Recognition of a DUF493 protein by an antibody Fv

The target was a DUF493 domain-containing protein from Bacteroidales. Its site consisted of helices and neighbouring loops, where nonpolar side chains lay among acidic and basic ones.

Target sequence: MNGKIEILENDKNQRIDDFYLTFKKKLEEIHTFPSDYVFKFIVSAEQSNIAKVHSIFENADASFSMRDSKNGKYSSITVKAPVSDADDVVIYYRQVAAIDGVMML

Starting antibody: VH: QVQLQQSGPRLVRPSQTLSLTCAISGDSISAELLYWSWIRQSPSRGLEWLGRTSFLLEWKNDYAVSVKSRITVNPDTSRNQFTLQLNSVTPEDTALYYCARLRRSPSRNKFDYWGQGTLVTVSS VL: QSALTQPASVSGSPGQSITISCTGTSSDPRFRGRVSWYQQHPDKAPKVLLYDASKRPSGVSSRFSGSKSGNTASLTISGLQAEDQADYHCSSPGPKSSWVFGGGTKLTVL

Folding the sequences together gives this model.
């Protein structure tokens, strides 16, 4: 049981790491840094999840905008924040991705 | 509690390679959100950032354009240290060399720990 | 080759306030709150005084304050003391993941 679970967990972690590494390399090709970067997230419309996203950017000199879905179950959060390089972008995405119920677009 | 201890030769001849080491205690060189940097200081140029090594999913090196063709910064995870190699030195590379840690959250960037400095003279 | 301009020297008497400027180019994105300030006494490594233009690390006296307006950051030292005699450097991120420093300012306390 534990060995099978461990193998599945390692495969998932490998895919996540491969995604971010590919994403970082793409950013380095197409973006000029330092710059402002626009992050877009979809969260369940719970105040705790919204507050967690705000706290990740709390000291970032960021601006926020939100739009609720028609049924009020989700919110789209747009965050514009200064970033120094592609690593900053990846760090922010990884921090937000750790919040349960957040999807990134 | 974090300390950066530098070592390396103080005299290097022109055309040779300058090599310095920075040993880290109280921290891990492979910790994410930390950047391990080399900075030098001379009367004519003041403080000059040379380059860094950092770990985020992979090791990455970033170098100042002015030295990019001659510089290498290498992490050594087994010894928890990093090195500066600057090839083909000239007397213009004479300076006081520092290693420094950049503690990084995207919004809290500062060089918060520095080594003691190594005065390197490049002379015949 | 510094892209950040500081005055070469400033002086003041004990008890006075002094201000040291750090100026980048007018459209330089490096001034979006990323300026840091360092104090360096003779034969010592630099020590951070301020980051994000105005924030003090734990243990730094409130006599040190900072601000930013347009493309200029300022370090103000109030209640000047003899031990404030040192070199002061500003720094910001530069292009291609680099960092840049100002040319430095020598503060003399009379």
């Amino acid at each position: 049981m534990n060995g099978k679970i461990e193998i599945l967990e390692n495969d998932k972690n490998q895919r996540i790491d491969d995604f971010y590494l590919t994403f970082k390399k793409k950013l380095e090709e197409i973006h000029t840094f330092p710059s402002d970067y626009v992050f877009k997230f979809i969260v369940s419309a719970e105040q705790s999840n919204i507050a967690k996203v705000h706290s990740i950017f709390e000291n970032a000199d960021a601006s926020f905008s939100m739009r609720d879905s028609k049924n009020g179950k989700y919110s789209s959060i747009t965050v514009k924040a200064p970033v120094s390089d592609a690593d900053d972008v990846v760090i922010y995405y990884r921090q937000v991705a750790a919040i349960d119920g957040v999807m990134m677009l | 509690q974090v300390q950066l201890q530098q070592s390396g030769p103080r005299l290097v001849r022109p055309s040779q390679t300058l090599s310095l080491t920075c040993a880290i205690s109280g921290d891990s060189i492979s910790a994410e959100l930390l950047y391990w940097s080399w900075i030098r200081q001379s009367p004519s140029r003041g403080l000059e950032w040379l380059g860094r090594t950092s770990f985020l999913l992979e090791w990455k090196n970033d170098y100042a354009v002015s030295v990019k063709s001659r510089i290498t910064v290498n992490p050594d995870t087994s010894r928890n240290q990093f090195t500066l190699q600057l090839n083909s030195v000239t007397p213009e590379d004479t300076a006081l060399y520092y290693c420094a840690r950049l503690r990084r959250s995207p919004s809290r960037n500062k060089f918060d720990y520095w080594g003691q400095g190594t005065l390197v003279t490049v002379s015949s | 080759q510094s892209a950040l301009t500081q005055p070469a020297s400033v002086s003041g008497s004990p008890g006075q306030s002094i201000t040291i400027s750090c100026t980048g180019t007018s459209s330089d994105p490096r001034f979006r709150g990323r300026v840091s300030w360092y104090q360096q006494h003779p034969d010592k490594a630099p020590k951070v005084l301020l980051y994000d233009a105005s924030k003090r690390p734990s243990g730094v006296s409130s006599r040190f304050s900072g601000s930013k307006s347009g493309n200029t950051a300022s370090l103000t030292i109030s209640g000047l003391q003899a031990e404030d005699q040192a070199d002061y450097h500003c720094s910001s991120p530069g292009p291609k993941s680099s960092w840049v420093f100002g040319g430095g300012t020598k503060l003399t306390v009379l």

Residues are numbered sequentially along each chain, without an antibody numbering scheme. Nothing was measured at the bench; the structures and all changes in binding were computed.

At the outset, the heavy-chain loops met the target stretches from D17 to E28 and from D85 to R94, along with target N59, while light-chain R34 hydrogen-bonded to the backbone of target P82. Each candidate was made from the best design so far, called the template, and compared with it.

1. Heavy-chain E58Q replaced a CDR-H2 glutamate that lay against target L21 and formed a salt bridge with target K25. Predicted affinity held level, and the template was kept. Glutamine preserved the L21 contact without the salt bridge, suggesting that this charge pair contributed little on balance.

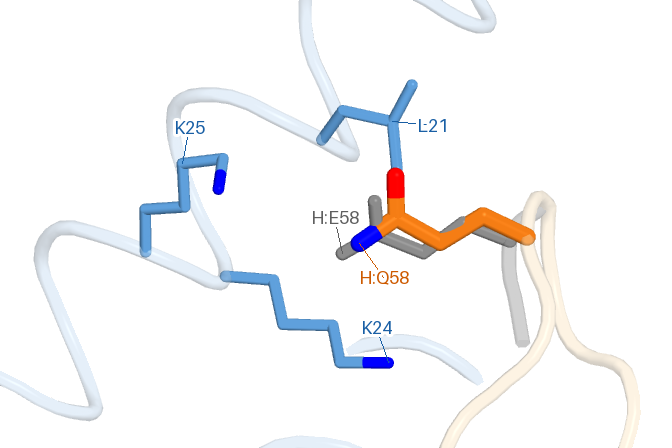
Heavy-chain E58Q beside target L21, K24 and K25, with the old side chain gray, the new one orange and target residues blue. Throughout, dashed lines are the polar contacts of just the one model drawn; the text follows the consensus of the predictions, so the two can differ.

2. Heavy-chain R104L was combined with light-chain R32H and P95Y. R104, in CDR-H3, grazed target D87, and neither light-chain residue had a lasting contact. The result was a predicted loss, and the set was dropped. The complex could not be modelled reliably. Removing a positive charge near acidic target residues may have hurt, but the three effects could not be separated.

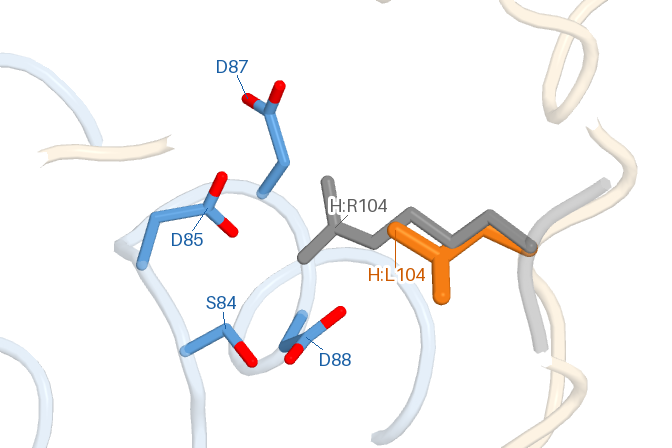
Heavy-chain R104L with target S84, D85, D87 and D88.

3. Light-chain K55T, in CDR-L2, came with P93T and K96F, in CDR-L3. The old residues only brushed target N59, S84 and F33, respectively. Predicted binding was essentially unchanged, so the template stood. T55 had no stable contact, T93 stayed marginally at target S84, and F96 skimmed target F33 and P34. These contacts were probably too glancing to matter much.

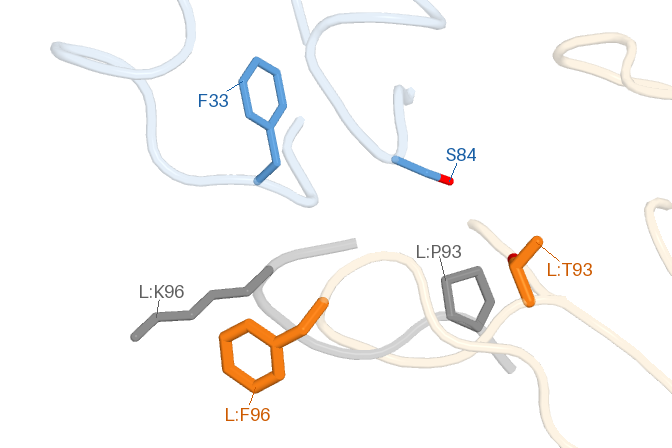
Light-chain K96F and P93T with target F33 and S84.

4. Light-chain P95N exchanged a CDR-L3 proline that had no consistent partner on the target. The replacement was predicted to be neutral and was not retained. Asparagine found no partner either, and the loop apparently did not depend on the rigidity of proline here.

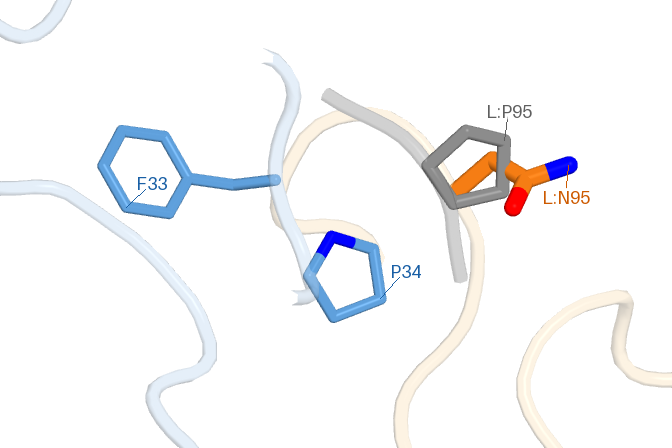
Light-chain P95N with target F33 and P34.

5. Heavy-chain L56F altered a CDR-H2 leucine that rested on target D87 and V90 and made a backbone hydrogen bond to target K24. Predicted affinity rose, and this candidate became the template. Phenylalanine kept those contacts and also reached target I91 and R94. Its broad ring probably covered more nonpolar surface, enough to outweigh the loss of salt bridges from heavy-chain R52 and K60 to target D85 and D87, respectively, and the approach of heavy-chain E58 to the like-charged target E28.

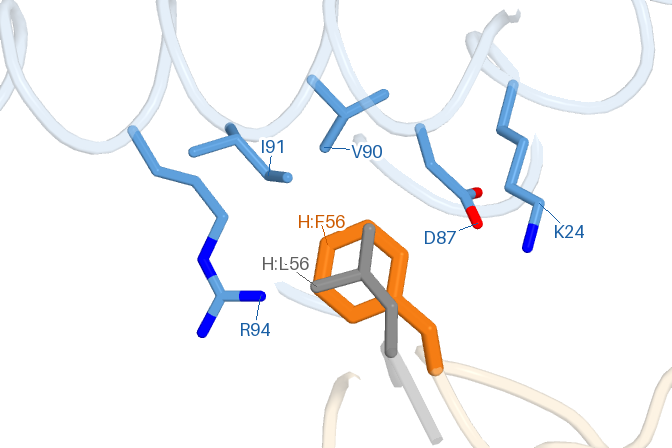
Heavy-chain L56F among target K24, D87, V90, I91 and R94.

6. Heavy-chain E32Y, S105N and P106M were introduced together. E32, in CDR-H1, formed a salt bridge with target R94; in CDR-H3, S105 had no regular contact and P106 lay against target D88, I91 and Y92. The combination was predicted to diminish binding and was set aside. No dependable arrangement of the complex emerged. Loss of the charge pair or of the compact, loop-stiffening proline was a plausible cause, though neither was tested alone.

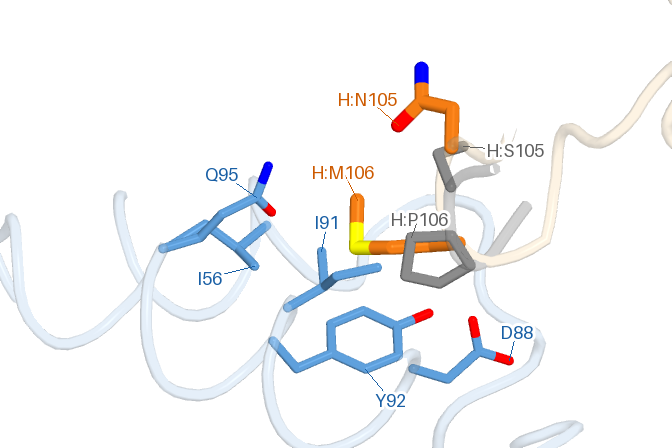
Heavy-chain P106M and S105N with target I56, D88, I91, Y92 and Q95.

7. Heavy-chain F56I, L57Q and R104Q changed three contact residues. F56 covered the target patch around V90 and I91, L57 touched target D17, Y20 and L21, and R104 now formed salt bridges with target D85 and D88. Predicted affinity fell sharply, leaving the template in place. The antibody could not be placed with confidence. Disturbing two nonpolar contacts and a charged anchor at once may have been more than the interface could absorb.

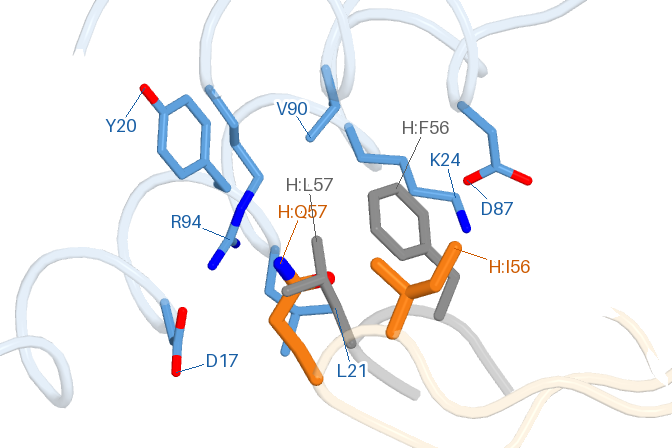
Heavy-chain L57Q and F56I with target D17, Y20, L21, K24, D87, V90 and R94.

8. Heavy-chain F56Y and P106F were joined by light-chain R34Q. F56 and P106 both touched target I91 and its neighbours, while R34, in CDR-L1, hydrogen-bonded to target S84 and the P82 backbone and paired with target D88. A large predicted loss followed, and nothing was carried forward. The binding geometry was too uncertain to read. An added hydroxyl, a bulky ring in place of proline and a missing charge were all possible causes.

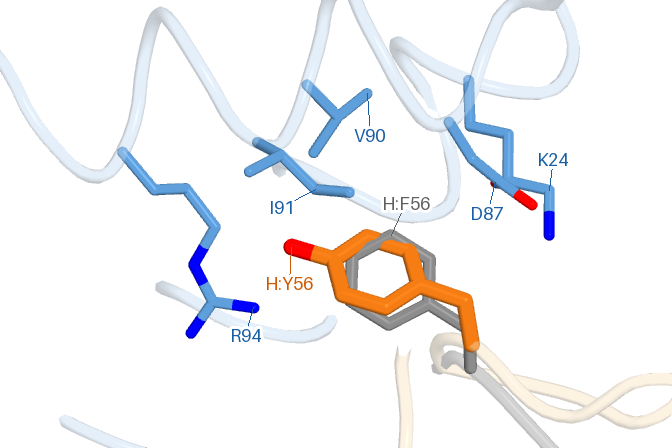
Heavy-chain F56Y with target K24, D87, V90, I91 and R94.

9. Heavy-chain K60N replaced the CDR-H2 lysine that formed a salt bridge with target E28. Predicted affinity fell, so lysine stayed. Asparagine hydrogen-bonded to target K24 instead, and light-chain R34 lost its bond to target S84. The short, neutral side chain apparently could not make up for the charge pair, even though heavy-chain E58 no longer lay close to target E28.

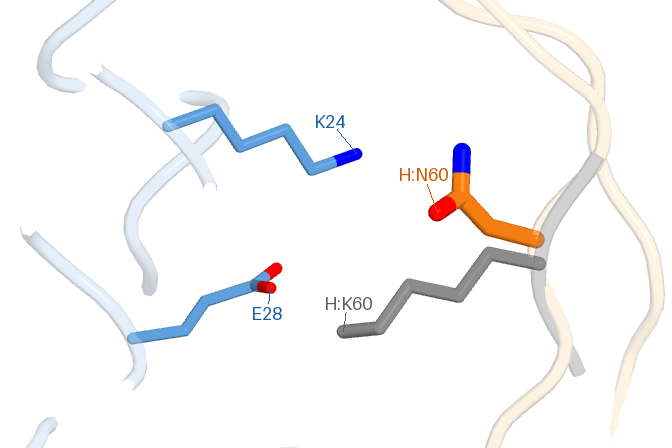
Heavy-chain K60N beside target K24 and E28.

10. Heavy-chain R104K exchanged the arginine that paired with target D85 and D88. This gave a predicted gain and a new template. Lysine held both salt bridges and added a hydrogen bond to target S84. Light-chain P93 settled against that serine as light-chain R34 released it, and heavy-chain E58 was no longer near target E28. The smaller charged tip of lysine may have fitted this acidic corner better than the broad guanidinium group of arginine.

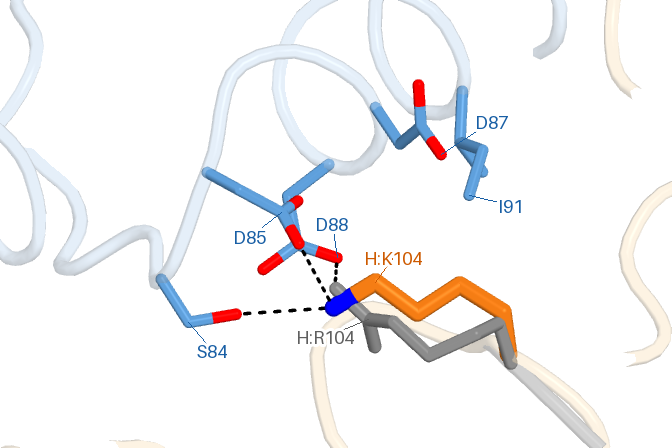
Heavy-chain R104K with target S84, D85, D87, D88 and I91.

11. Heavy-chain S105T modified a CDR-H3 serine in faint contact with target D88 and I91. No appreciable change in binding was predicted, and serine remained. Threonine made the same marginal contacts, so its extra methyl group seemed to bury little.

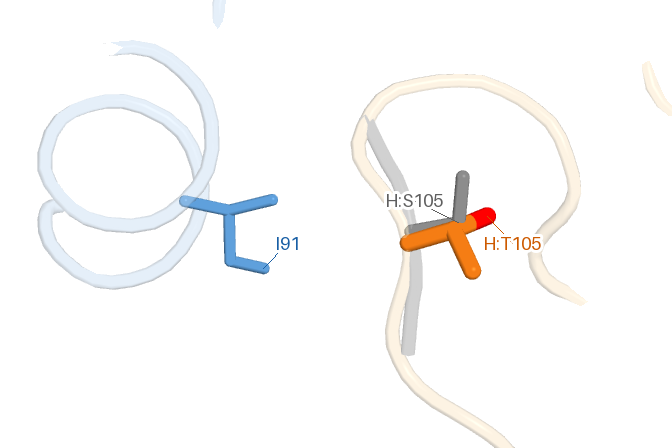
Heavy-chain S105T near target I91.

12. Heavy-chain I29V and L33Y, in CDR-H1, accompanied K110S, in CDR-H3. Of the old residues only L33 engaged the target, at I91. The set was predicted to boost binding, and all three entered the template. Y33 still lay on I91, while V29 and S110 had no settled contacts. Elsewhere, heavy-chain Y35 closed against target D87, heavy-chain K104 reached target I91, and heavy-chain R52 regained its salt bridge with target D85. The benefit may have come from a reseating of the loops, but no single replacement could be credited.

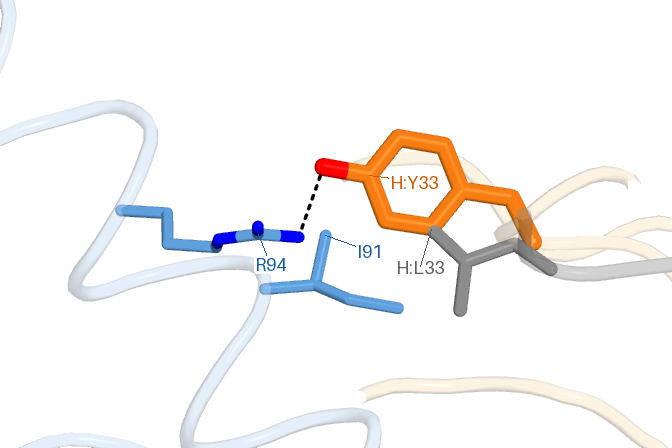
Heavy-chain L33Y with target I91 and R94.

13. Heavy-chain F56N substituted an amide for the ring that spanned target D87, V90, I91 and R94. The outcome was a predicted loss, and phenylalanine was retained. Asparagine kept the backbone bond to target K24 and both touched and hydrogen-bonded to D87, but gave up V90, I91 and R94. Nonpolar coverage appeared to be worth more here than an added polar bond.

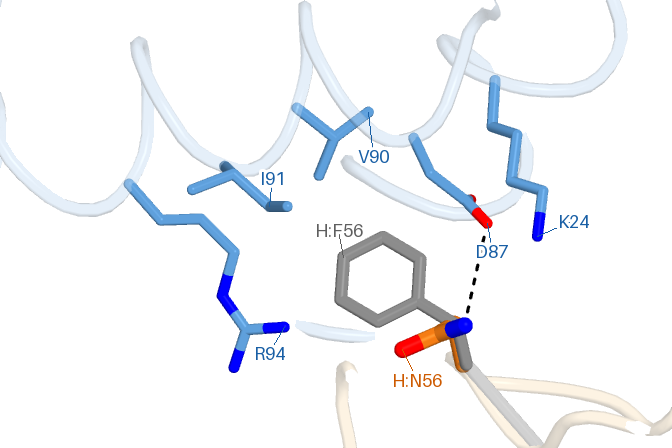
Heavy-chain F56N among target K24, D87, V90, I91 and R94.

14. Heavy-chain Y33L and F56L restored two starting residues, alongside R108D in CDR-H3. Y33 touched target I91, F56 covered the patch around it, and R108 had no persistent contact. Predicted affinity fell steeply, and the template stood. L33 still met target I91, but L56 reached neither I91 nor R94. The contacts gained elsewhere in candidate 12 disappeared, while heavy-chain Y35 hydrogen-bonded to target D85 and light-chain K55 to the backbone of target N59. Losing the ring at position 56 probably contributed, in keeping with candidate 5, although the shares of Y33L and the charge reversal were unresolved.

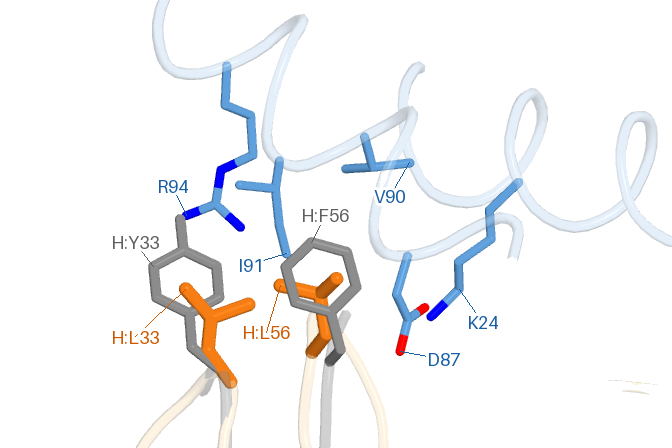
Heavy-chain F56L and Y33L with target K24, D87, V90, I91 and R94.

15. Light-chain P29I replaced a CDR-L1 proline that just reached target P34. Predicted affinity stayed about where it was, and the replacement was not adopted. Isoleucine made no lasting contact, and light-chain P93 also parted from P34, which suggested that this edge of the site carried little weight.

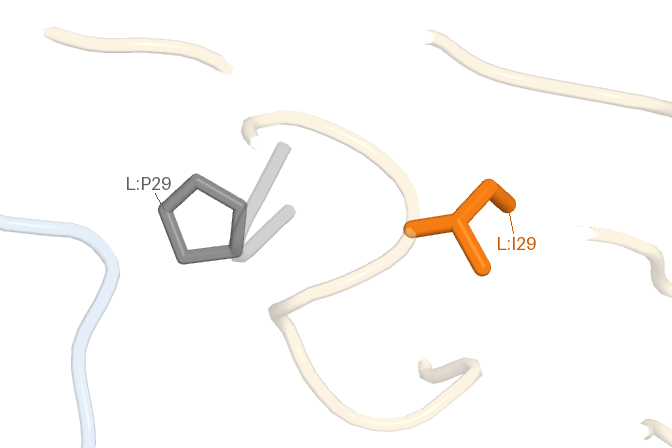
Light-chain P29I, with the old binder laid onto the new pose and no target residue near enough to draw.

16. Heavy-chain K60H changed the lysine that lay along target E28 and paired with its charge. Histidine was predicted to diminish binding and was not kept. It leaned on target K24 instead. Heavy-chain F56 shifted against target Y20 and K24, losing its backbone hydrogen bond and its contacts with target D87 and I91. As with asparagine, a shorter, largely uncharged side chain seemed unable to hold E28.

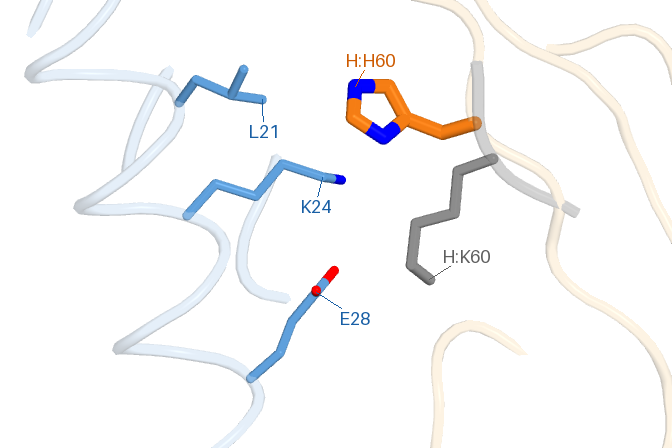
Heavy-chain K60H with target L21, K24 and E28.

The best design was candidate 12, a large predicted gain over the starting antibody, with a confidently modelled interface. It carried heavy-chain I29V, L33Y, L56F, R104K and K110S, and its light chain was unchanged.

Final antibody: VH: QVQLQQSGPRLVRPSQTLSLTCAISGDSVSAEYLYWSWIRQSPSRGLEWLGRTSFFLEWKNDYAVSVKSRITVNPDTSRNQFTLQLNSVTPEDTALYYCARLRKSPSRNSFDYWGQGTLVTVSS VL: QSALTQPASVSGSPGQSITISCTGTSSDPRFRGRVSWYQQHPDKAPKVLLYDASKRPSGVSSRFSGSKSGNTASLTISGLQAEDQADYHCSSPGPKSSWVFGGGTKLTVL

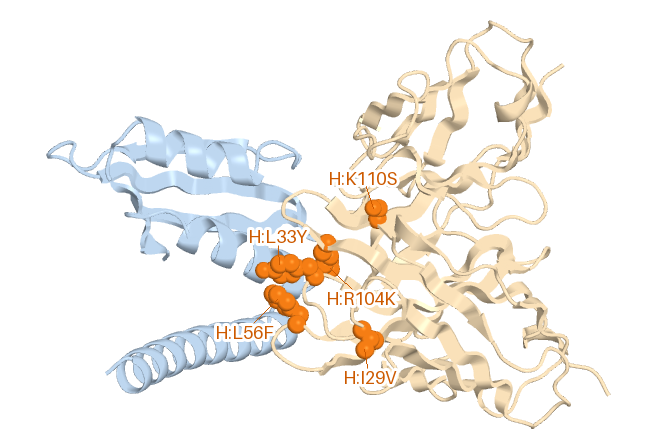
The whole final complex, with the target pale blue, the antibody pale orange and side chains that differ from the start as orange spheres.

The predictions favored nonpolar contact around target V90 and I91, flanked by well-matched charges. The clearest preferences were all in the heavy chain: phenylalanine at position 56 to span that patch, lysine at 104 to join target S84, D85 and D88, and lysine at 60 to reach target E28. Heavy-chain Y33, also on target I91, was favored as part of a set with V29 and S110.

Other contacts were changed only in groups, so the case for keeping them was weaker. They included acidic heavy-chain E32 opposite target R94, nonpolar heavy-chain L57 on target Y20 and L21, compact heavy-chain P106 at target Y92, and basic light-chain R34 beside target D88. Replacements at the light-chain fringe, like heavy-chain E58Q and S105T, offered little. The predictions argued against a smaller or small polar side chain at heavy-chain 56, against giving up the long, positive side chain at heavy-chain 60, and against replacing several established contact residues at once.